The binder covers a mostly helical face of a four helix bundle protein from the PVC group of bacteria. This surface mixes a greasy patch of leucine, isoleucine and alanine with many acidic residues and a few arginines. No binder here has been made or tested in a laboratory: the structures are computed, and every effect on binding is a prediction.

Target sequence: MTSPHFHHEKLTAYQRAIEFVAWVEGVNQEITGRSAAKEQLDRASTSILLNLAEGNGKRSAADRRRFFDIARGSAVECAACLDVFVAKNLITRERAREGKAILHEAVAMISGLISHFSTKIGEDAEGYGLAEFGDKETREGDKKQDSIRP

Starting binder sequence: DDDDDDDDDDEEDKERMKKYIGALIRAQEKIAKQLERRKRRRIKELEESEDGDAADESKEDIEEIYKEMAKDFEEGYAEVAKEYLEKRKQ

Co-folded model of the target and the binder:
């Protein structure tokens, strides 16, 4: 019943998040001194990985989606941290684009996981008749549009 | 406008590789510690609320969940390192 798509997306999301965390470790080592900005980026990037791991555990589909939503929110926070790094002249705009490229791929994979478990929630609670009210409200087309398939 | 740094490219690539692998190792160690802390906190919260009807999870269930999470992380780390090294040998 578990599709090959889900297994591949899970592994790929984890790999992209690991790559990003490694990238952050490198950047933070190059920046001398302590700062709240470095600590915030370190914490937010670690949160991506930890919450992906939580969402991969034995949990209901709704609970898994919740953890994946948190991971995606942490990725957004990381992007904001990189903007702060640029504004404070801690890294160049070009360097921030490197990190954001990895983040973008991670977010795409995490969004696929979120969409997968949103569909499972609908299937579990389904009325397969599309004439039913239950599965219409929210919405389709928000996340899993044909955006990218990195 | 010459590219006189052809010889330096190999040395810089080796240094970049060492830094990247080192960053992966540090990230793995950090995540392993954080997973263990989350596990311990969750077990403590279960023990403090045992009087309730939060019987959905046992201590053994939590231990197994975190063991699987740690294994998934180790596999992911190993694959990322392998892919990086394969691309360099290219």
């Amino acid at each position: 019943m578990t599709s090959p798509h889900f297994h591949h997306e899970k592994l790929t999301a984890y790999q992209r998040a690991i790559e990003f965390v490694a990238w952050v470790e490198g950047v933070n080592q190059e920046i001398t001194g302590r700062s709240a900005a470095k600590e915030q980026l370190d914490r937010a990037s670690t949160s991506i990985l930890l919450n992906l791991a939580e969402g991969n555990g034995k949990r209901s589909a709704a609970d898994r989606r919740r953890f994946f939503d948190i991971a995606r929110g942490s990725a957004v926070e990381c992007a904001a941290c990189l903007d702060v790094f640029v504004a404070k002249n801690l890294i160049t705009r070009e360097r921030a684009r490197e990190g954001k490229a990895i983040l973008h791929e991670a977010v795409a994979m995490i969004s696929g996981l979120i969409s997968h478990f949103s569909t499972k929630i609908g299937e579990d609670a389904e009325g397969y008749g599309l004439a039913e009210f239950g599965d219409k409200e929210t919405r389709e087309g928000d996340k899993k549009q044909d955006s990218i398939r990195p | 406008d010459d590219d006189d740094d052809d010889d330096d490219d190999d040395e810089e690539d080796k240094e970049r590789m060492k830094k990247y692998i080192g960053a992966l190792i540090r990230a793995q160690e950090k995540i392993a510690k954080q997973l263990e802390r989350r596990k311990r906190r969750r077990i403590k919260e279960l023990e403090e609320s045992e009087d309730g009807d939060a019987a959905d999870e046992s201590k053994e269930d939590i231990e197994e969940i975190y063991k699987e999470m740690a294994k998934d992380f180790e596999e992911g780390y190993a694959e990322v390192a392998k892919e990086y090294l394969e691309k360099r040998k290219q």

On the target, the covered surface runs from Leu11 to Glu30 and from Asp42 to Arg59. The binder, a 90-residue minibinder, meets it with its helices 1 and 3. In the starting model, binder helix 1 places Leu24 against the target's Ala22, Ile31 against Thr46, Leu49 and Leu50, and Lys30 in salt bridges with Glu25 and Asp42. Binder helix 3 places Phe73 against Tyr14, Ile18 and Leu49, and Val80 against Gln15, Ile18 and Glu19.

Each variant below is compared with the running best, which at first is the starting design.

Variant 1: Leu24→Trp/Arg38→Leu

Both mutations are on binder helix 1. Leu24 touches the target's Ala22; Arg38 lies along Leu50 and forms a salt bridge with Glu54. What happens when a bulky ring replaces the first and a neutral side chain the second?

Result: Predicted affinity decreases by a large margin, and the starting design remains the running best. The model gives no reliable placement for either new side chain, so contacts cannot explain the drop. Losing the positive charge opposite Glu54 may contribute.

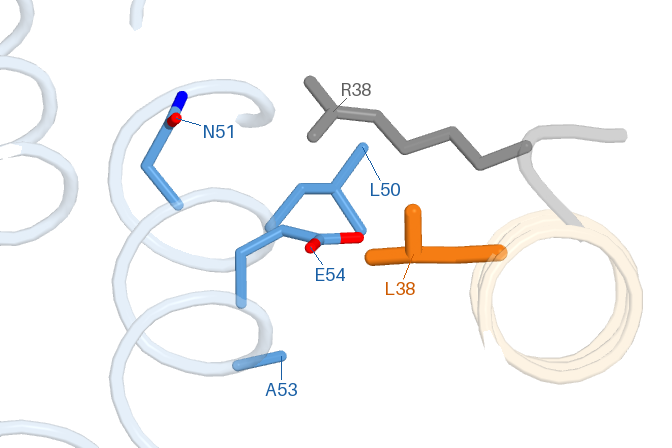
Close-up of Arg38→Leu, with the old side chain gray, the new one orange and target residues Leu50, Asn51, Ala53 and Glu54 blue. Only one of the repeated predictions is pictured each time, with dashes for its possible hydrogen bonds; only those that persist from model to model count as bonds in the text.

Variant 2: Gln34→Arg/Tyr77→Phe/Tyr84→Arg

Gln34, on binder helix 1, rests against the target's Leu50. On helix 3, Tyr77 only grazes Ile18 and Tyr84 has no lasting contact with the target. Do a longer charged side chain at 34, a less polar ring at 77 and a charge at 84 help?

Result: Computed binding goes up, and this variant becomes the running best. Arg34 now hydrogen-bonds to the target's Thr46 and touches both Thr46 and Leu50, while Phe77 settles against Ile18. Arg84 still makes no lasting contact. The added contacts at 34 and 77 probably help, but the three mutations are not separated.

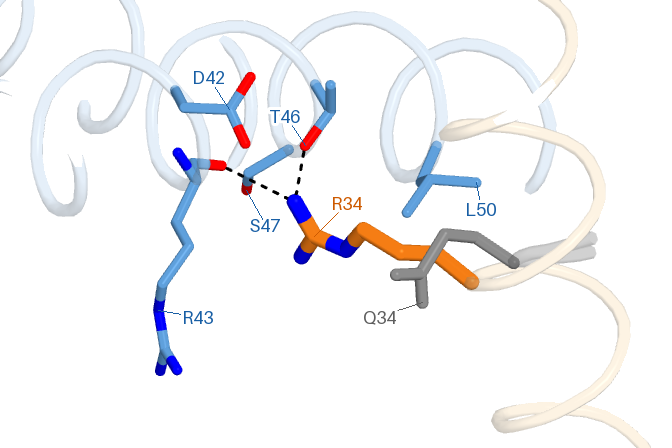
Close-up of Gln34→Arg with target residues Asp42, Arg43, Thr46, Ser47 and Leu50.

Variant 3: Lys14→Met/Ile31→Val

Lys14 sits on binder helix 1 without a steady target contact. Ile31, further along that helix, touches the target's Thr46, Leu49 and Leu50. Can this pair of mutations, one of them trimming a contact residue, improve the design?

Result: The variant is superior by the score and is carried forward as the running best. Val31 keeps Thr46 and Leu49 but gives up Leu50, and Met14 still touches nothing steadily. The contacts do not account for the gain.

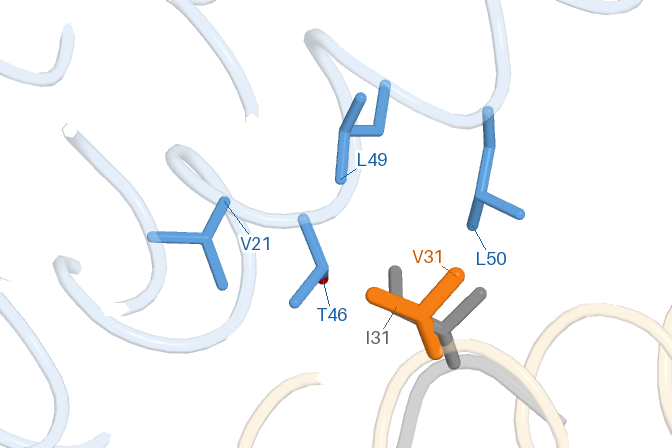
Close-up of Ile31→Val with target residues Val21, Thr46, Leu49 and Leu50.

Variant 4: Arg34→Leu/Phe77→Tyr

In the running best, binder Arg34 forms a salt bridge with the target's Asp42, hydrogen-bonds to Thr46, and also touches Arg43 and Leu50. Binder Phe77 lies against Ile18 and Leu49. Does a greasy residue at 34 serve as well, with a hydroxyl added at 77?

Result: The modelled interaction gets much weaker, and the running best stands. Leu34 keeps only Thr46 and Leu50, and Tyr77 keeps only Ile18. A new salt bridge from binder Arg42 to Glu54 does not make up for this. The lost charge pairing with Asp42 is a likely factor, though the mutation at 77 may share the blame.

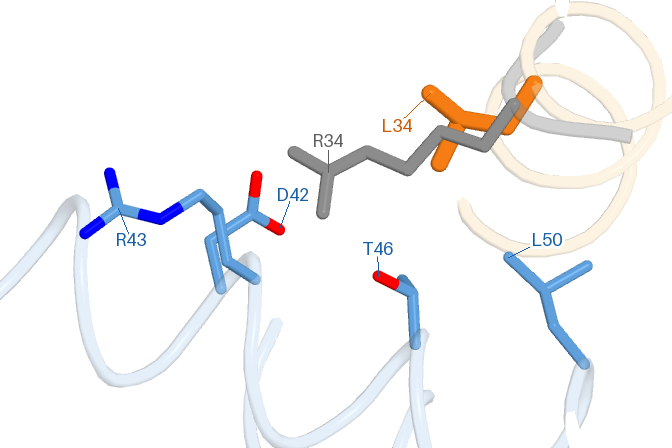
Close-up of Arg34→Leu with target residues Asp42, Arg43, Thr46 and Leu50.

Variant 5: Asp72→Met/Phe77→Tyr

Both positions are on binder helix 3. Asp72 touches the target's Tyr14, and Phe77 covers Ile18 and Leu49. Does the less polar side chain at 72 pay off alongside tyrosine at 77?

Result: Predicted affinity decreases sharply; the running best is unchanged. Met72 still meets Tyr14, but Tyr77 merely grazes Ile18 and loses Leu49. Elsewhere, binder Lys30 leaves Thr46 while Arg42 gains a salt bridge with Glu54. The more polar ring may suit the greasy Ile18 and Leu49 poorly, although Asp72→Met is not tested apart from it.

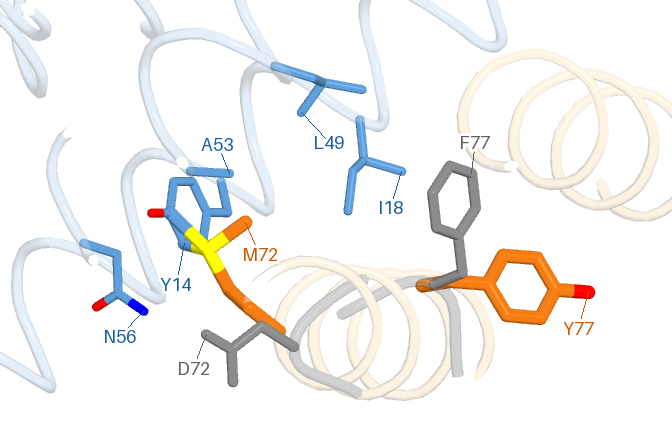
Close-up of Asp72→Met and Phe77→Tyr with target residues Tyr14, Ile18, Leu49, Ala53 and Asn56.

Variant 6: Arg26→Asp/Arg38→Gln/Glu83→Asp

On binder helix 1, Arg26 hydrogen-bonds to the target's Gln29, and Arg38 pairs with Glu54 while touching Leu50. On helix 3, Glu83 sits near Glu19, which has the same charge. What do two lost positive charges and one shortened acid do?

Result: The variant is inferior by the score, and the running best is kept. Asp26 retains the hydrogen bond to Gln29 but now sits beside the like-charged Glu25. Gln38 exchanges the salt bridge for a hydrogen bond to Glu54 and loses Leu50. Asp83 remains near Glu19. Removing positive charge near target acids is a plausible cause, but no single mutation can be blamed.

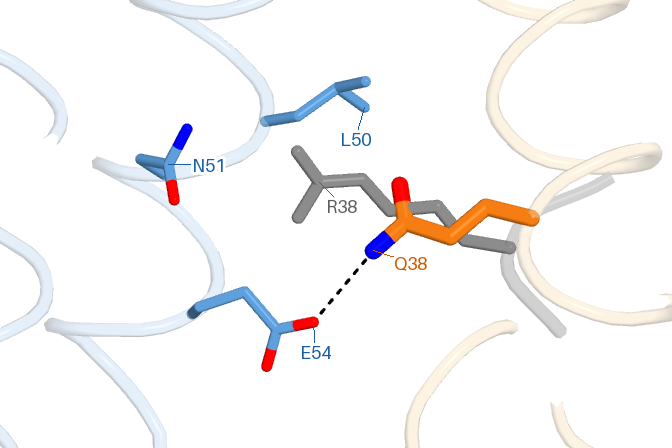
Close-up of Arg38→Gln with target residues Leu50, Asn51 and Glu54.

Variant 7: Lys19→Arg/Phe77→His/Glu83→Asp

Lys19, on binder helix 1, makes slight contact with the target's Glu30. On helix 3, Phe77 covers Ile18 and Leu49, and Glu83 lies near Glu19. Can histidine stand in for phenylalanine while the other two positions keep their charge?

Result: Computed binding goes down by a wide margin, and the running best holds. His77 keeps Ile18 but not Leu49, while Arg19 and Asp83 have no steady target contact. Binder Lys30 also loses its packing against Asp42 and Thr46, and Phe73 leaves Ala53. Histidine's polarity is a likely handicap against a greasy patch, but it is not tested alone.

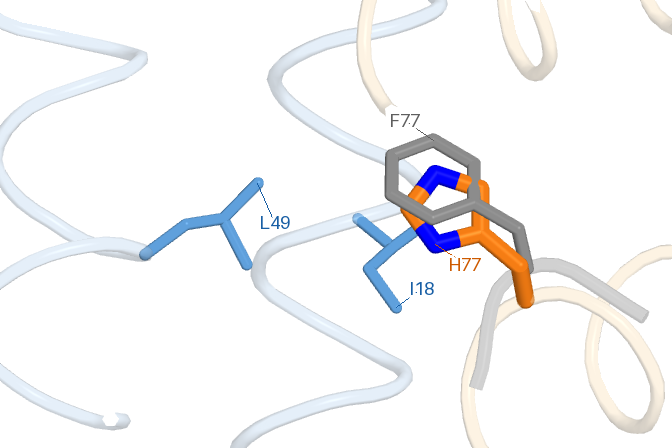
Close-up of Phe77→His with target residues Ile18 and Leu49.

Variant 8: Ala27→Leu/Phe77→His

Ala27, on binder helix 1, touches the target's Val21; Phe77, on helix 3, covers Ile18 and Leu49. Can a larger greasy residue at 27 work together with histidine at 77?

Result: The modelled interaction becomes far weaker, so the running best stays. Leu27 actually gains contacts, reaching Ile18, Val21 and Leu49. His77, however, only brushes Ile18, Arg34 loses its hydrogen bond to Thr46, and Phe73 trades Leu49 for Ile18. The added bulk at 27 may disturb its neighbors, but the mutation at 77 could equally be responsible.

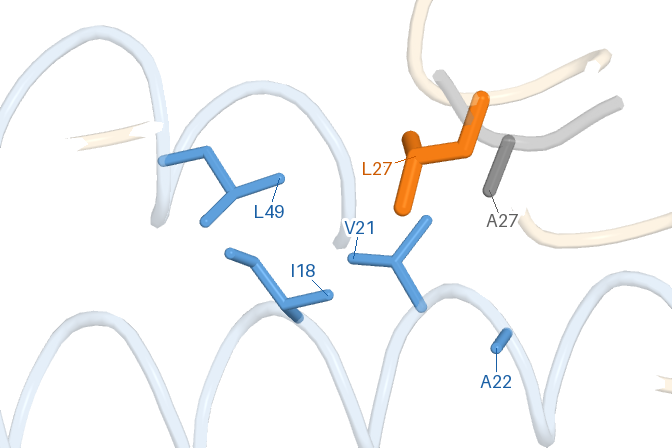
Close-up of Ala27→Leu with target residues Ile18, Val21, Ala22 and Leu49.

Variant 9: Tyr20→Phe/Arg88→Ala

Tyr20, on binder helix 1, has a marginal contact with the target's Glu19. Arg88, on helix 3, has no steady contact. Does it matter if a hydroxyl and a distant charge are removed?

Result: Predicted affinity stays about level, and the running best is not replaced. Phe20 now rests against Glu19 and Ala22, and Ala88 touches nothing steadily. Binder Arg42 and Arg84 gain salt bridges with Glu54 and Glu19, while Val80 loses Glu19. The extra contacts bring no predicted gain, and the model does not show why.

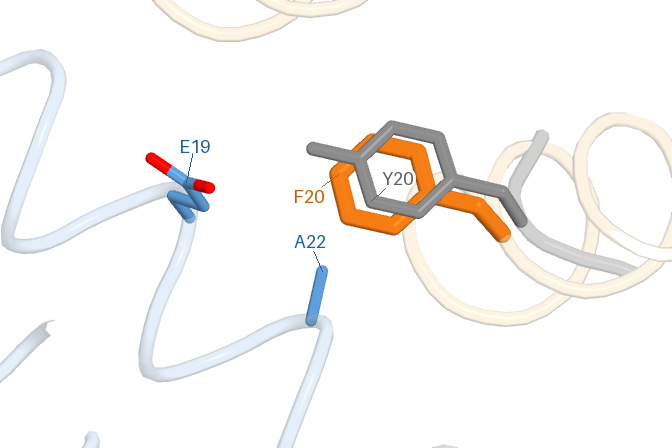
Close-up of Tyr20→Phe with target residues Glu19 and Ala22.

Variant 10: Leu24→Asp/Phe73→Val

Leu24, on binder helix 1, touches the target's Ala22. Phe73, on helix 3, reaches Tyr14, Leu49, Leu50 and Ala53. Can the interface accept an acid at the first position and a smaller residue at the second?

Result: The variant scores worse, leaving the running best in place. Asp24 just grazes Ala22, and Val73 has only slight contact with Tyr14, Ile18 and Leu49. Ala23 also loses Ala22, and Lys30 loses Thr46. Valine is probably too small to cover what phenylalanine covers, though the acid at 24 may also cost binding.

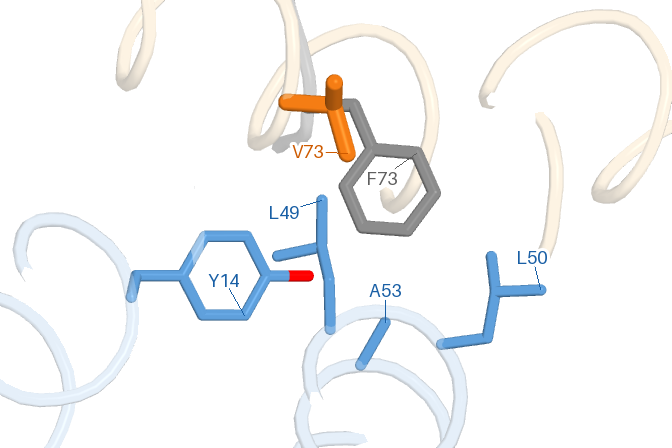
Close-up of Phe73→Val with target residues Tyr14, Leu49, Leu50 and Ala53.

Variant 11: Arg38→His/Val80→Phe

Binder Arg38, on helix 1, pairs with the target's Glu54 and touches Leu50. Val80, on helix 3, rests against Gln15, Ile18 and Glu19. Would two ring-bearing side chains do these jobs?

Result: Computed binding falls steeply, and the running best survives. Neither new side chain is placed reliably, so there are no contacts to interpret. Histidine is usually a weaker positive charge than arginine, which may matter opposite Glu54; the effect of Phe80 remains unresolved.

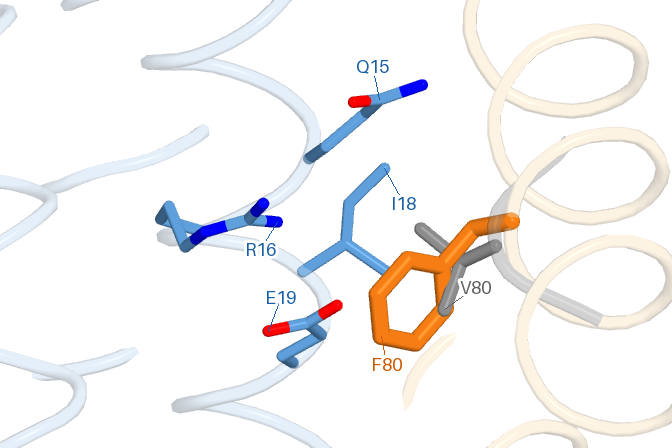
Close-up of Val80→Phe, with the variant laid onto the earlier design's pose and target residues Gln15, Arg16, Ile18 and Glu19 drawn.

Variant 12: Glu68→Gln/Met69→Ile

These neighbors are on binder helix 3. Glu68 has no steady target contact, while Met69 touches Ala53 and Glu54. Is the interface sensitive to a lost charge and a reshaped greasy side chain here?

Result: There is essentially no change by the score, and the running best is retained. Ile69 keeps Ala53 but releases Glu54, which binder Tyr66 now touches instead. Gln68 remains without steady contact. Since Ile69 is still non-polar, a small effect is reasonable.

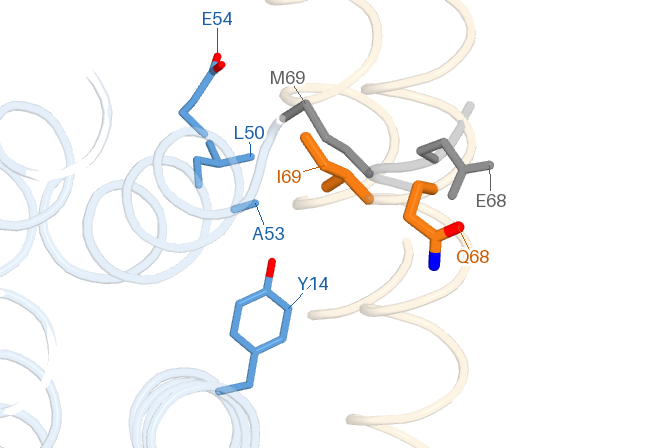
Close-up of Met69→Ile and Glu68→Gln with target residues Tyr14, Leu50, Ala53 and Glu54.

Variant 13: Phe73→His/Phe77→Met/Glu83→Lys

All three mutations are on binder helix 3. Phe73 touches the target's Tyr14, Leu49, Leu50 and Ala53; Phe77 covers Ile18 and Leu49; Glu83 lies near the like-charged Glu19. What follows when both phenylalanines go and the acid becomes a base?

Result: Predicted affinity decreases strongly, and the running best is unchanged. His73 keeps only Tyr14, Met77 keeps only Ile18, and Lys83 now lies near Arg16, again a like charge. The loss of greasy contact at 73 and 77 is the likeliest reason, but the three effects cannot be divided.

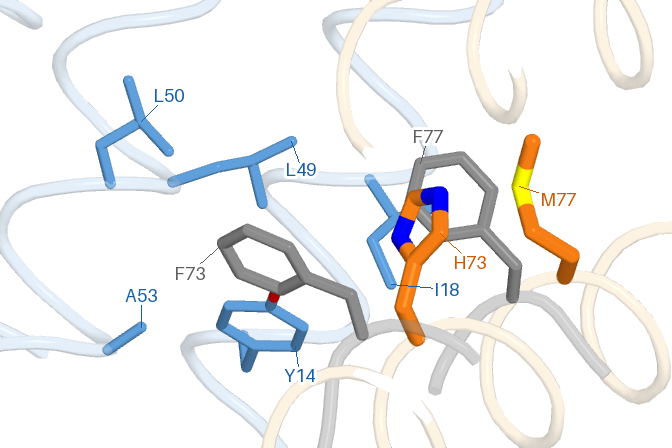
Close-up of Phe73→His and Phe77→Met with target residues Tyr14, Ile18, Leu49, Leu50 and Ala53.

Variant 14: Lys19→Asp/Phe73→Trp

Lys19, on binder helix 1, makes slight contact with the target's Glu30. Phe73, on helix 3, touches Tyr14, Leu49, Leu50 and Ala53. If phenylalanine is useful at 73, is a larger aromatic better still?

Result: The modelled interaction is much weaker, and the running best remains. Trp73 gains Ile18 and Leu52 but loses Leu50; Asp19 has no steady contact, and Lys30 leaves Thr46. Tryptophan may simply be too large here, yet the reversed charge at 19 could contribute.

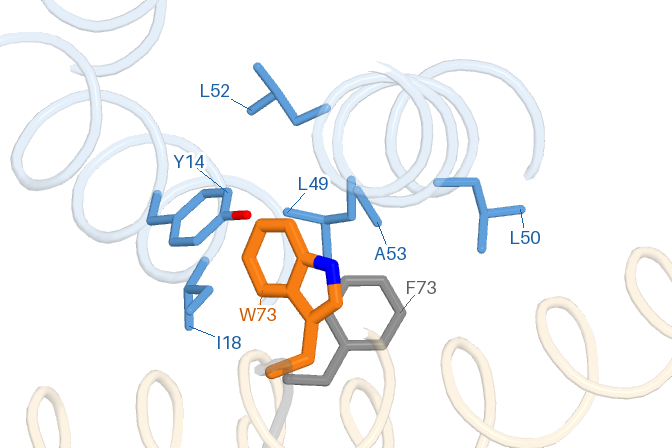
Close-up of Phe73→Trp with target residues Tyr14, Ile18, Leu49, Leu50, Leu52 and Ala53.

Variant 15: Lys19→Arg/Arg38→Leu

Both positions are on binder helix 1. Lys19 has its slight contact with the target's Glu30, and Arg38 pairs with Glu54 while touching Leu50. How does leucine at 38 fare beside a charge-preserving mutation at 19?

Result: Computed binding goes down, so the running best is kept. Leu38 just brushes Glu54 and loses Leu50, and Arg19 has no steady contact. Binder Arg42 takes up a salt bridge with Glu54, apparently without full compensation. Leucine cannot supply the charge that Arg38 offers Glu54, which probably matters.

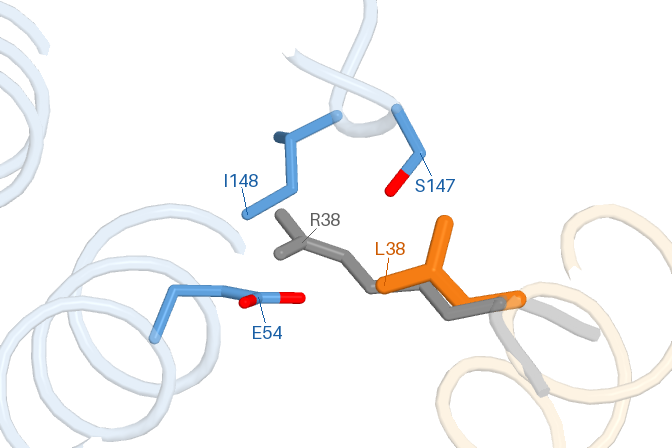
Close-up of Arg38→Leu, with the old binder laid onto the new pose and target residues Glu54, Ser147 and Ile148 drawn.

Variant 16: Ala23→Leu/Gly76→Leu

Ala23, on binder helix 1, touches the target's Ala22. Gly76, on helix 3, barely meets Ile18. Is there room for a larger greasy side chain at both places?

Result: The variant is superior by the score and becomes the running best. Leu23 reaches Ala22, Glu25 and Gly26, and Leu76 rests against Tyr14. Lys30 gains packing against Glu25 but loses Thr46, and Val80 loses Glu19. The extra non-polar contact is a likely source of the gain, shared between the two mutations in unknown proportion.

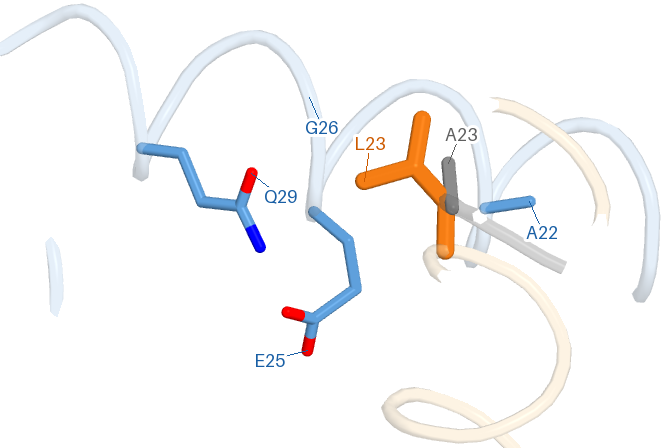
Close-up of Ala23→Leu with target residues Ala22, Glu25, Gly26 and Gln29.

Variant 17: Lys30→Gln/Phe77→Tyr

Lys30, on binder helix 1, forms salt bridges with the target's Glu25 and Asp42 and packs against both. Phe77, on helix 3, covers Ile18 and Leu49. Can a neutral side chain replace the lysine, with tyrosine at 77?

Result: Predicted affinity drops heavily, and the running best stands. Gln30 only skims Glu25 and Asp42, Tyr77 has no steady target contact, and Phe73 loses Tyr14. Losing a positive charge between two acids is a probable cause, but the mutation at 77 is again involved.

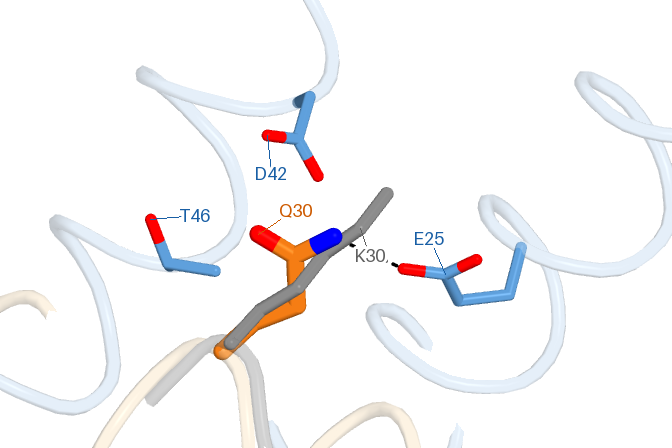
Close-up of Lys30→Gln with target residues Glu25, Asp42 and Thr46.

The overall best is therefore variant 16, which also carries the mutations of variants 2 and 3. Its predicted affinity is far above that of the starting design.

Final binder sequence: DDDDDDDDDDEEDMERMKKYIGLLIRAQEKVAKRLERRKRRRIKELEESEDGDAADESKEDIEEIYKEMAKDFEELFAEVAKERLEKRKQ

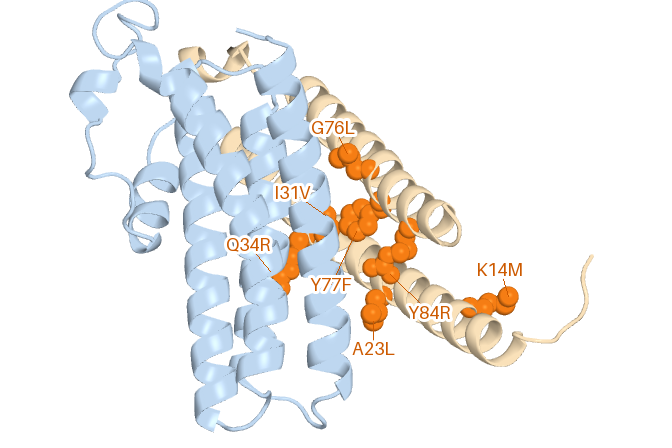
The whole final complex, with the target pale blue, the binder pale orange and the side chains that differ from the start shown as orange spheres.

What this target wants from a binder

The predictions favor positive charge on binder helix 1 facing the target's acids. Arg38 opposite Glu54 has the broadest support: leucine, glutamine and histidine all score worse there, though always alongside other mutations. Lys30, between Glu25 and Asp42, and Arg34, near Asp42 and Thr46, follow the same logic on thinner evidence.

On binder helix 3, the predictions favor phenylalanine at 73 and 77, against the greasy surface around Tyr14, Ile18, Leu49 and Leu50. At 73, valine, histidine and tryptophan all do worse, which suggests a need for a non-polar side chain of the right size. At 77, every variant with tyrosine, histidine or methionine falls far behind, but none tests that position alone.

Leucine at 23 and 76 is favored as a pair, and valine at 31 arrives with a gain that its contacts do not explain. Positions 20 and 69 appear tolerant of similar non-polar replacements.

The predictions advise against neutralizing the positive charges at 30, 34 and 38, or placing polar side chains at 73 and 77. They also give reason for caution about an acid or tryptophan at 24, leucine at 27 and phenylalanine at 80, although each was tried only in company. More contact is not a reliable guide by itself: Leu27 and Trp73 both reach additional target residues in variants that score far worse.